Target, DUF7448 domain-containing protein: MEINKQDFEKVKDLLLYKKVIEWKEDYIILEDGTKVEVYCSDHDCCAWADGTFKNVELDAAITNVEYKVVKDNEWNEGRDTRESEAVLTLLHNQNVIAQNMVEADGGNGGYYYSVASLRIGNFELPILNA

Starting nanobody, numbered sequentially along the chain: QVQLVESGGGLVQSGDSLRLSCTASGRTLYLYRMGWYRQAPGKRRELVADIAYKGHTNYADSVKGRFTISRDNTKDTVYLQMNSLKPEDTAVYYCNAGLWLERGSYWGKGTQVTVSS

Backbone model:
């Protein structure tokens, strides 16, 4: 799932020039108290989605945001399902200061659906589906 | 660059239990799915169970209710608890692991599990 330009500019508006001051695998907290998370916002049956923060550096300001879809509903023969994978990257200049590893799974036989959504405070945006 | 080492295989009787372990080492940054496959003589390698980084599991129908997969992300280790073993579970069991953003996966050398009647 690609994020349209307008929605991505909103994501940047909410994140840029703020420091990350706390993190867990499920969320980060910005210096203004804003919580940022990726979670399963919708699913059917046995399908699932998730996001996990890694590589988090505290006390550096976000100066750029990147989003890259790596797999888009690719069939996995061994697991008998569709898989989607993406990474959200927060940068300070050229240095990575946080990543969220986003995944979505289509359930048994790939017949179901799931949605991973980015939530920034009160703003929510679907970013990956299977 | 990633090495997987299995342990826990052996010869047991029908109805017994075994616990397999697999530890990843090397460039293990961002392991995402880890799992177990098996291959019996004359058969194709098949998925037994896998587990996503956040704990979502998948099992082959033939092992549901008897086998349990779990992982310890702090140790880069995946476990397979195999209960109520049957002769048809006899196979070489291979650990498999994938990294975020990399296509393909890494395989262990395998550990033999033999279940006698």
């Amino acid at each position: 799932m690609e994020i349209n330009k307008q929605d991505f500019e909103k994501v940047k508006d909410l994140l840029l020039y703020k420091k990350v001051i706390e993190w867990k695998e499920d969320y980060i907290i910005l210096e203004d108290g804003t919580k940022v998370e990726v979670y399963c916002s919708d699913h059917d049956c046995c399908a699932w989605a998730d996001g996990t923060f890694k590589n988090v550096e505290l006390d550096a300001a976000i100066t750029n945001v990147e989003y890259k879809v790596v797999k888009d509903n690719e069939w996995n023969e061994g697991r008998d399902t569709r898989e989607s994978e993406a990474v959200l990257t927060l940068l300070h200049n050229q240095n990575v200061i946080a990543q969220n590893m986003v995944e979505a799974d289509g359930g048994n036989g790939g017949y179901y659906y799931s949605v991973a959504s980015l939530r920034i405070g009160n703003f929510e945006l679907p970013i990956l589906n299977a | 660059q990633v090495q997987l080492v299995e342990s826990g295989g052996g010869l047991v009787q029908s109805g017994d239990s075994l616990r397999l372990s697999c530890t990843a080492s090397g460039r293990t940054l961002y392991l995402y799915r880890m799992g177990w496959y098996r291959q019996a003589p004359g058969k194709r390698r098949e998925l037994v169970a896998d587990i996503a980084y956040k704990g979502h599991t998948n099992y082959a129908d033939s092992v549901k209710g008897r086998f349990t997969i779990s992982r310890d992300n702090t140790k880069d280790t995946v476990y397979l608890q195999m209960n109520s073993l049957k002769p048809e579970d006899t196979a070489v069991y291979y650990c498999n692991a994938g990294l975020w953003l990399e296509r393909g996966s890494y395989w262990g050398k395998g550990t033999q599990v033999t279940v006698s009647s």

All structures and binding outcomes here were predicted, with no experimental measurements behind them.

## Design 1

The variant with R to D at position 103 was built from the starting nanobody, the first template, and was predicted to be the weaker binder. In CDR3, R103 had formed a salt bridge with target E74, whereas aspartate found no lasting partner. Binder Y32 and L47 also lost their contacts with target E85 and R79, respectively, so the cost may have extended beyond the bridge. The swap was dropped.

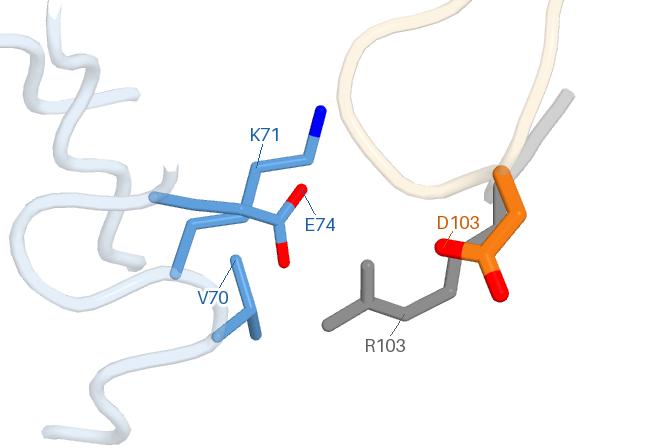
R (gray) to D (orange) at position 103, with target V70, K71 and E74 in blue. Throughout, dashed lines are the polar contacts of just the one model drawn; some don't hold up in repeat predictions, and the text doesn't count them.

## Design 2

With W to A at position 100, the binder was a far weaker predicted hit than the template. This CDR3 tryptophan had rested against target E85, M101, V102 and E103, a surface that a methyl group probably could not cover. The variant could not be placed reliably on the target, and W100 was retained.

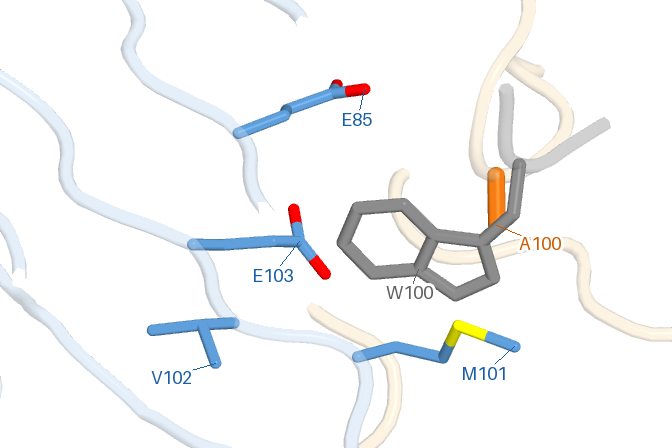
W to A at position 100, with target E85, M101, V102 and E103.

## Design 3

The complex bearing Y to K at position 30 was predicted to be far looser than the template's. In CDR1, Y30 had lain against target K54, N55 and M101 and hydrogen-bonded to N55 and Q99. No dependable binding arrangement emerged for the variant, so repulsion between the new lysine and target K54 remained only a possible cause. The template stood.

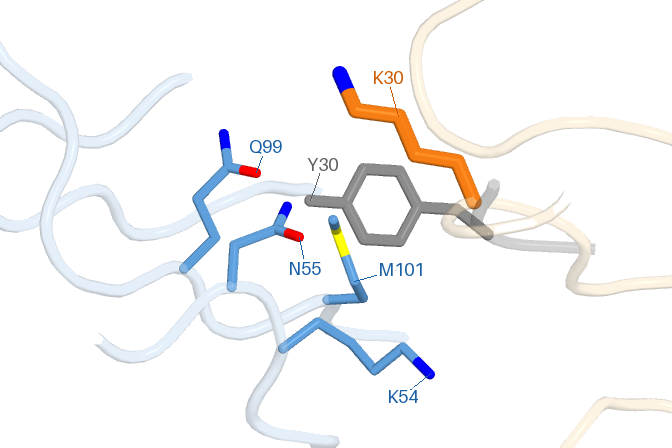
Y to K at position 30, with target K54, N55, Q99 and M101.

## Design 4

After the swap of N to K at position 58, predicted engagement with the target intensified. The CDR2 asparagine had only grazed target R79. Lysine lay against that residue and hydrogen-bonded to its backbone and to target N108. Its longer reach apparently outweighed the loss of packing between binder W100 and target E103. This design became the template.

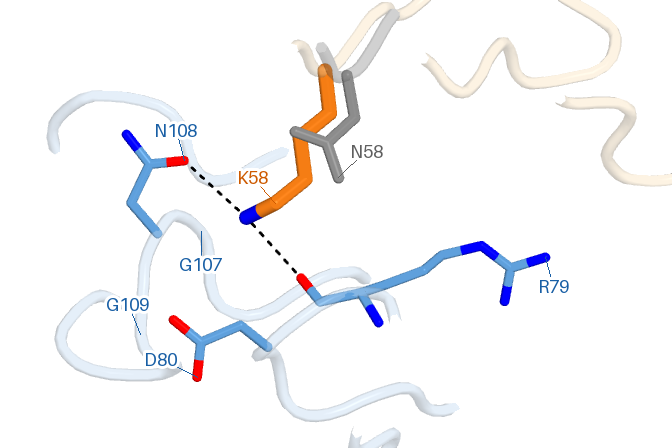
N to K at position 58, with target R79, D80 and N108.

## Design 5

Edited by D to Y at position 50, the binder was expected to hold the target about as strongly. This CDR2 position gave up its salt bridge with target R79 but stayed packed against it and gained a hydrogen bond to target D105. Contacts also shifted at binder K58 and W100, and the gains and losses may have balanced. The swap was not adopted.

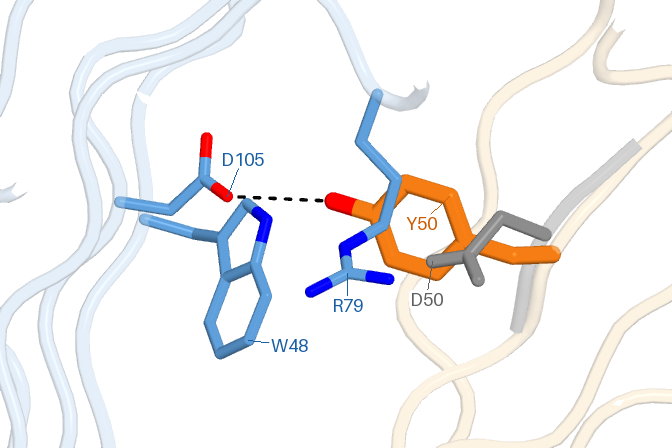
D to Y at position 50, with target W48, R79 and D105.

## Design 6

Built from the template, the variant with K to S at position 54 was the weaker predicted binder. The CDR2 lysine had formed salt bridges with target D26 and D50, packed against D50 and T52, and hydrogen-bonded to the G51 backbone. Serine still touched target D50 and bonded to E103, but was probably a poor substitute for a long cation in this acidic patch. Lysine stayed.

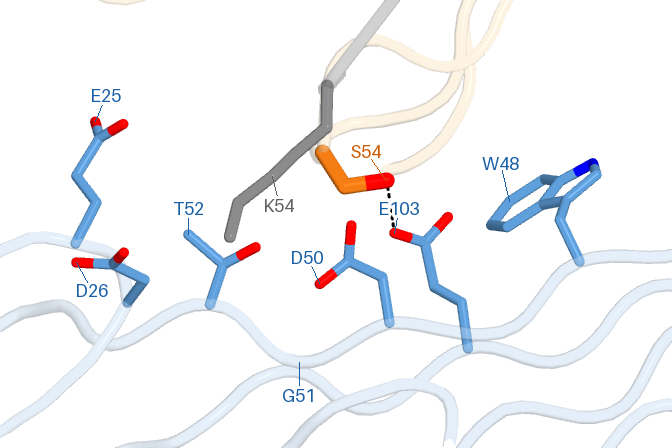
K to S at position 54, with target D26, D50, G51, T52 and E103.

## Design 7

The binder with Y to N at position 30 was modelled as a hit comparable to the template. Asparagine only brushed target K54 and N55, giving up the ring's packing and the hydrogen bond to N55. The ring thus seemed dispensable here, suggesting that lysine's earlier penalty came from its charge or shape, although the templates differed. Y30 was kept.

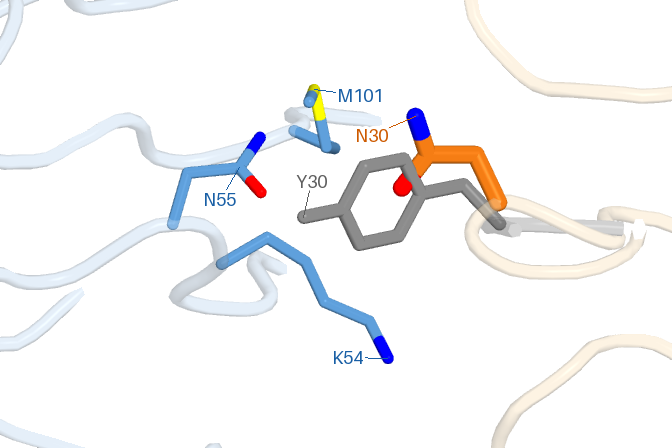
Y to N at position 30, with target K54, N55 and M101.

## Design 8

With K to R at position 54, the computed complex was about as tight as the template's. Arginine preserved the packing against target D50 and T52 and the bond to the G51 backbone, and added a hydrogen bond to T52. The salt bridges disappeared, so length and positive charge may have mattered more than particular ion pairs. The template was unchanged.

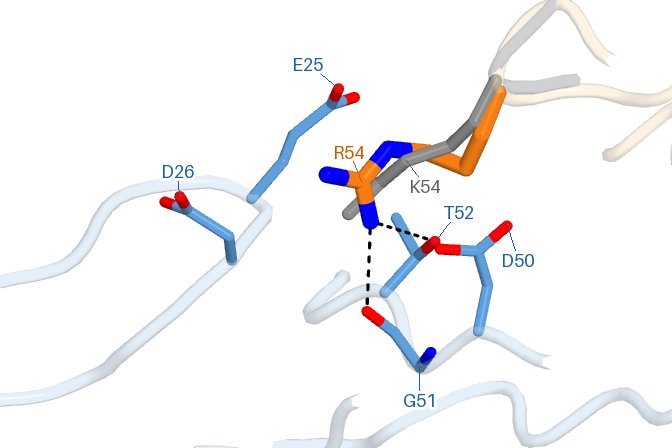
K to R at position 54, with target D26, D50, G51 and T52.

## Design 9

Swapping G to K at position 98 greatly intensified predicted engagement. Glycine had made no persistent contact from this CDR3 site, whereas lysine formed a salt bridge with target E85 despite lying near target K71. Binder Y32 gained packing against target W48 and binder W100 a hydrogen bond to target E103, while binder R33 and D50 lost some contacts. Both the added charge and this rearrangement may have helped. The design became the template.

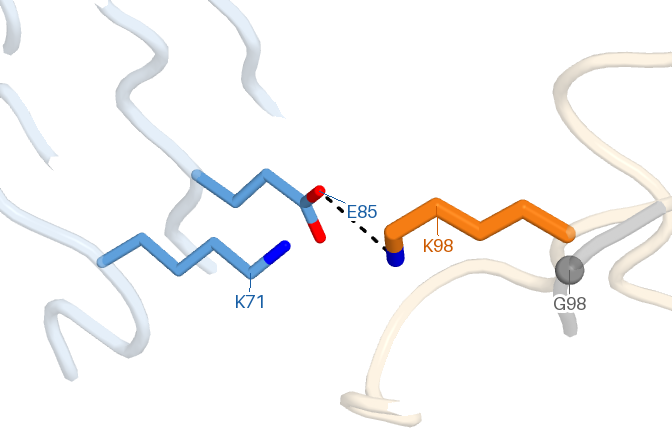
G to K at position 98, with target K71 and E85.

## Design 10

Once edited by K to Y at position 58, the nanobody was expected to bind less strongly. Tyrosine still leaned on target R79, but the backbone hydrogen bond moved from R79 to G78. Despite some new contacts elsewhere, binder R33 and K98 lost their salt bridges with target E83 and E85, respectively, which may explain the decline. K58 remained.

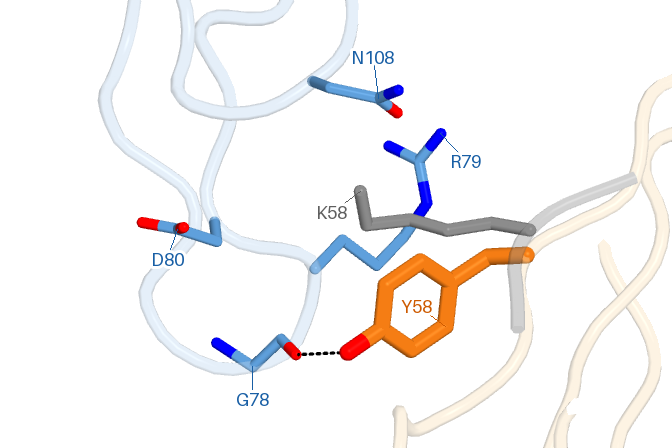
K to Y at position 58, with target G78, R79, D80 and N108.

## Design 11

The variant made by swapping L to A at position 29 was predicted to be neither stronger nor weaker than the template. Either CDR1 side chain made only glancing contact with target K54, so shortening it presumably removed little from the interface. The swap was not carried forward.

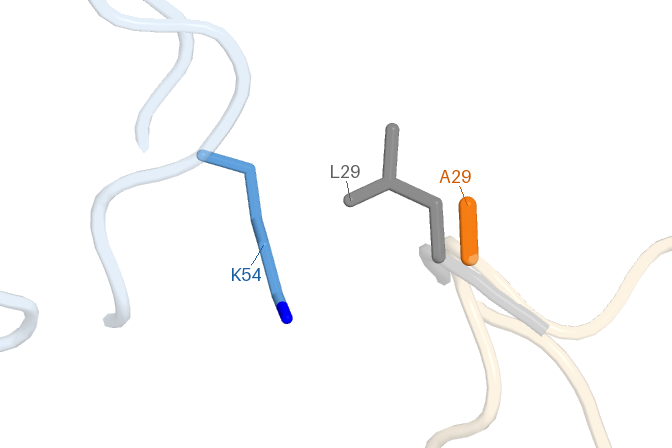
L to A at position 29, with target K54.

## Design 12

The binder carrying Y to E at position 53 was a weaker computed hit than the template. In CDR2, Y53 had packed against target E25, T52 and K54 and hydrogen-bonded to E25 and K54. Glutamate formed a salt bridge with target K54 but brought negative charge close to E25. Repulsion and lost packing probably outweighed the new pair, and tyrosine was retained.

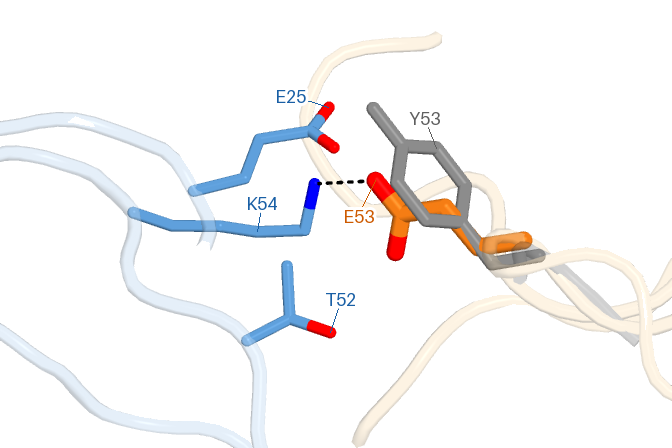
Y to E at position 53, with target E25, T52 and K54.

## Design 13

The complex formed with H to Q at position 56 was predicted to be much looser. The CDR2 histidine had rested against target W48 and hydrogen-bonded to target D50. Glutamine can also donate hydrogen bonds but lacks a ring, which suggested that shape mattered, although the variant's placement was too uncertain to confirm this. The swap was discarded.

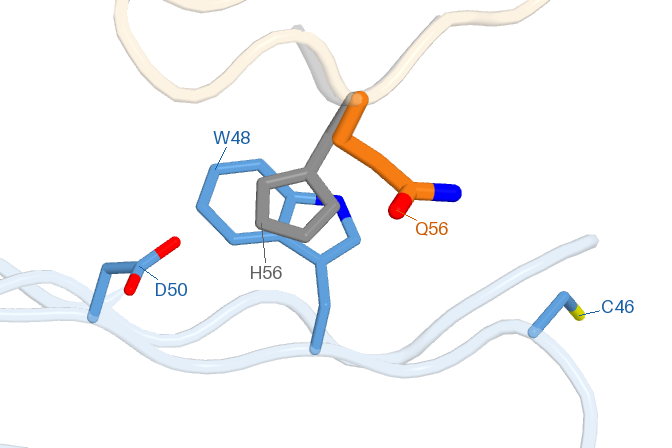
H to Q at position 56, overlaid on the template's pose, with target C46, W48 and D50.

## Design 14

With D to R at position 50, modelled engagement faded sharply. The aspartate had formed a salt bridge with target R79, and the variant yielded no trustworthy complex. Because bulky, neutral tyrosine had been tolerated earlier, repulsion from target R79 was a likelier cause than loss of the bridge alone. Aspartate was kept.

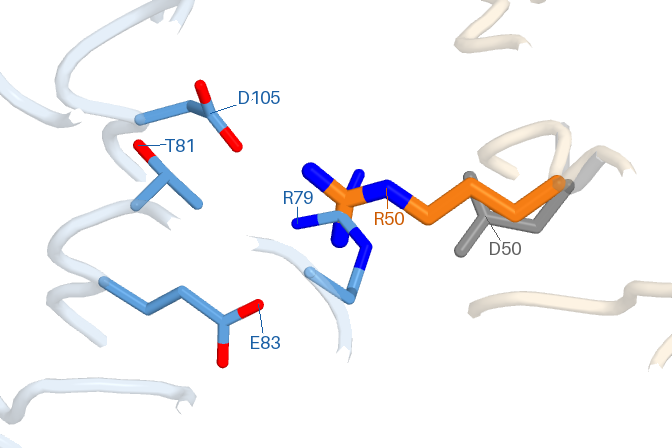
D to R at position 50, overlaid on the template's pose, with target R79, E83 and D105.

## Design 15

Changed by K to N at position 58, the nanobody was expected to bind less strongly. Restoring the original residue removed the packing and backbone hydrogen bond at target R79, leaving marginal contact. Binder K98 and W100 also lost their bonds to target E85 and E103, respectively. Lysine thus still appeared useful alongside K98, and it stayed.

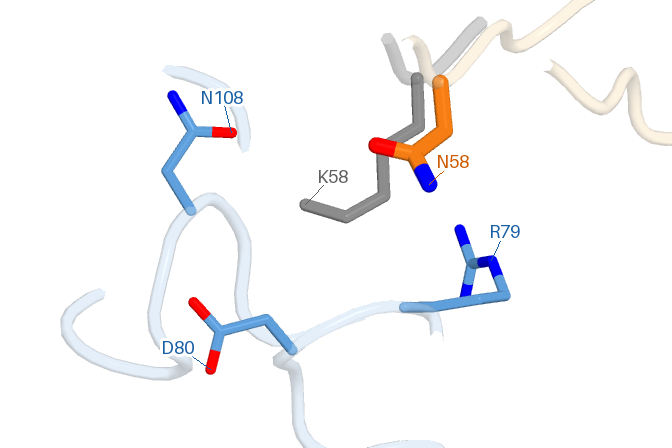
K to N at position 58, with target R79, D80 and N108.

## Design 16

The variant with H to V at position 56, built from the template, was predicted to be much the weaker binder. No reliable orientation on the target was found. Valine could neither hydrogen-bond to target D50 nor offer target W48 a flat ring. Taken with the glutamine result, this suggested a need for ring shape and polarity together. H56 was retained.

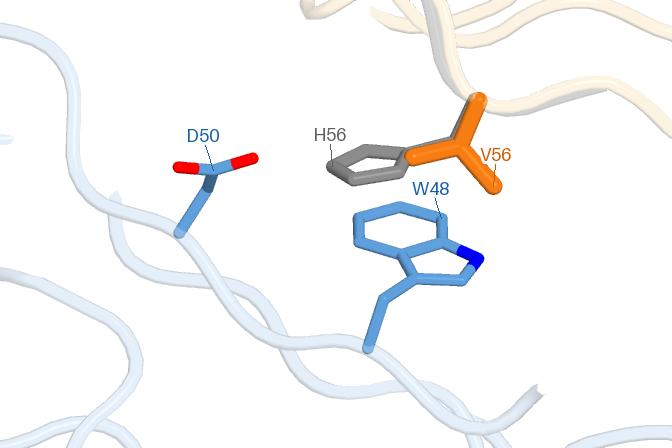
H to V at position 56, overlaid on the template's pose, with target W48 and D50.

## Design 17

With Y to K at position 32, the binder was a stronger predicted hit than the template. The CDR1 tyrosine had contacted target W48 and E103. Lysine kept the E103 contact and, although near target K71, took over the salt bridge with target E85 from binder K98. Binder W100 gained packing against target E85 and E103, while binder K54 lost its bridge to target D50. A better fit around this acidic patch may have supplied the gain. This design became the template.

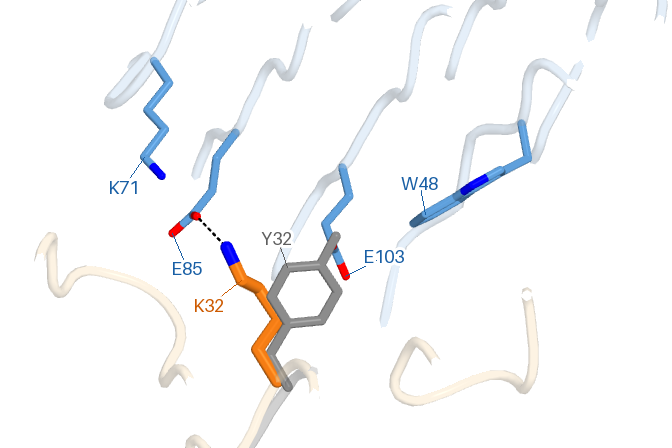
Y to K at position 32, with target W48, K71, E85 and E103.

## Design 18

The complex bearing R to D at position 103 was predicted to be essentially as tight as the current template's. The salt bridge with target E74 was again lost, and aspartate only skimmed target K71. The same swap had hurt the starting nanobody, so the acquired lysines may have reduced reliance on this bridge, but the contacts did not settle why. The swap was not adopted.

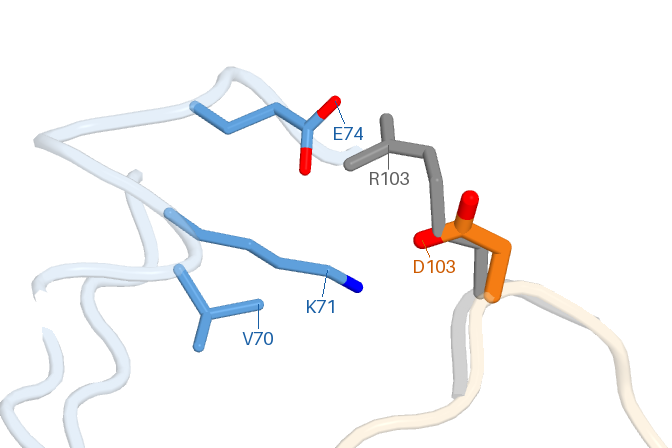
R to D at position 103, with target V70, K71 and E74.

## Final design and target preferences

Design 17 was the best overall and was predicted to bind far more strongly than the starting nanobody. It carried Y to K at position 32, N to K at position 58 and G to K at position 98.

Final sequence: QVQLVESGGGLVQSGDSLRLSCTASGRTLYLKRMGWYRQAPGKRRELVADIAYKGHTKYADSVKGRFTISRDNTKDTVYLQMNSLKPEDTAVYYCNAKLWLERGSYWGKGTQVTVSS

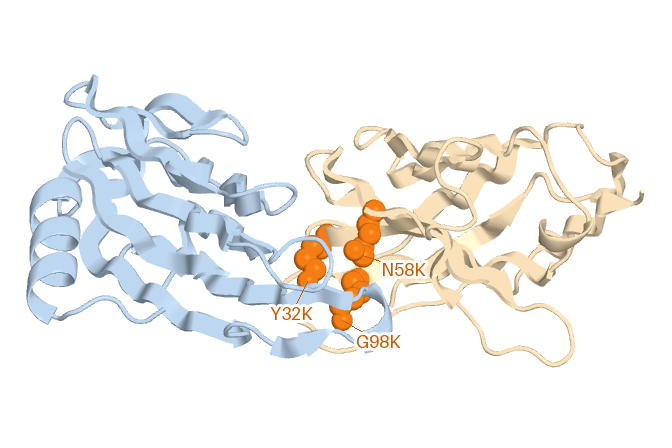
The final complex, with the target in pale blue, the binder in pale orange and the side chains that differ from the start as orange spheres.

The predictions favored an interface carried by binder rings: tryptophan at 100 against target E85, M101 and E103, histidine at 56 against target W48 and D50, and tyrosine at 53 against target E25, T52 and K54. Around these they favored long, positive side chains: lysines at 32 and 98 near target E85, lysine at 58 reaching the backbone of target R79, and lysine or arginine at 54 beside target D50.

Positive charge was not welcome everywhere, as lysine at 30 and arginine at 50, both sites near basic target residues, were strongly disfavored. The predictions also argued against alanine at 100, glutamine or valine at 56, glutamate at 53, serine at 54, and asparagine or tyrosine at 58. They left room for alanine at 29, asparagine at 30 and tyrosine at 50, while the value of arginine at 103 depended on the rest of the binder.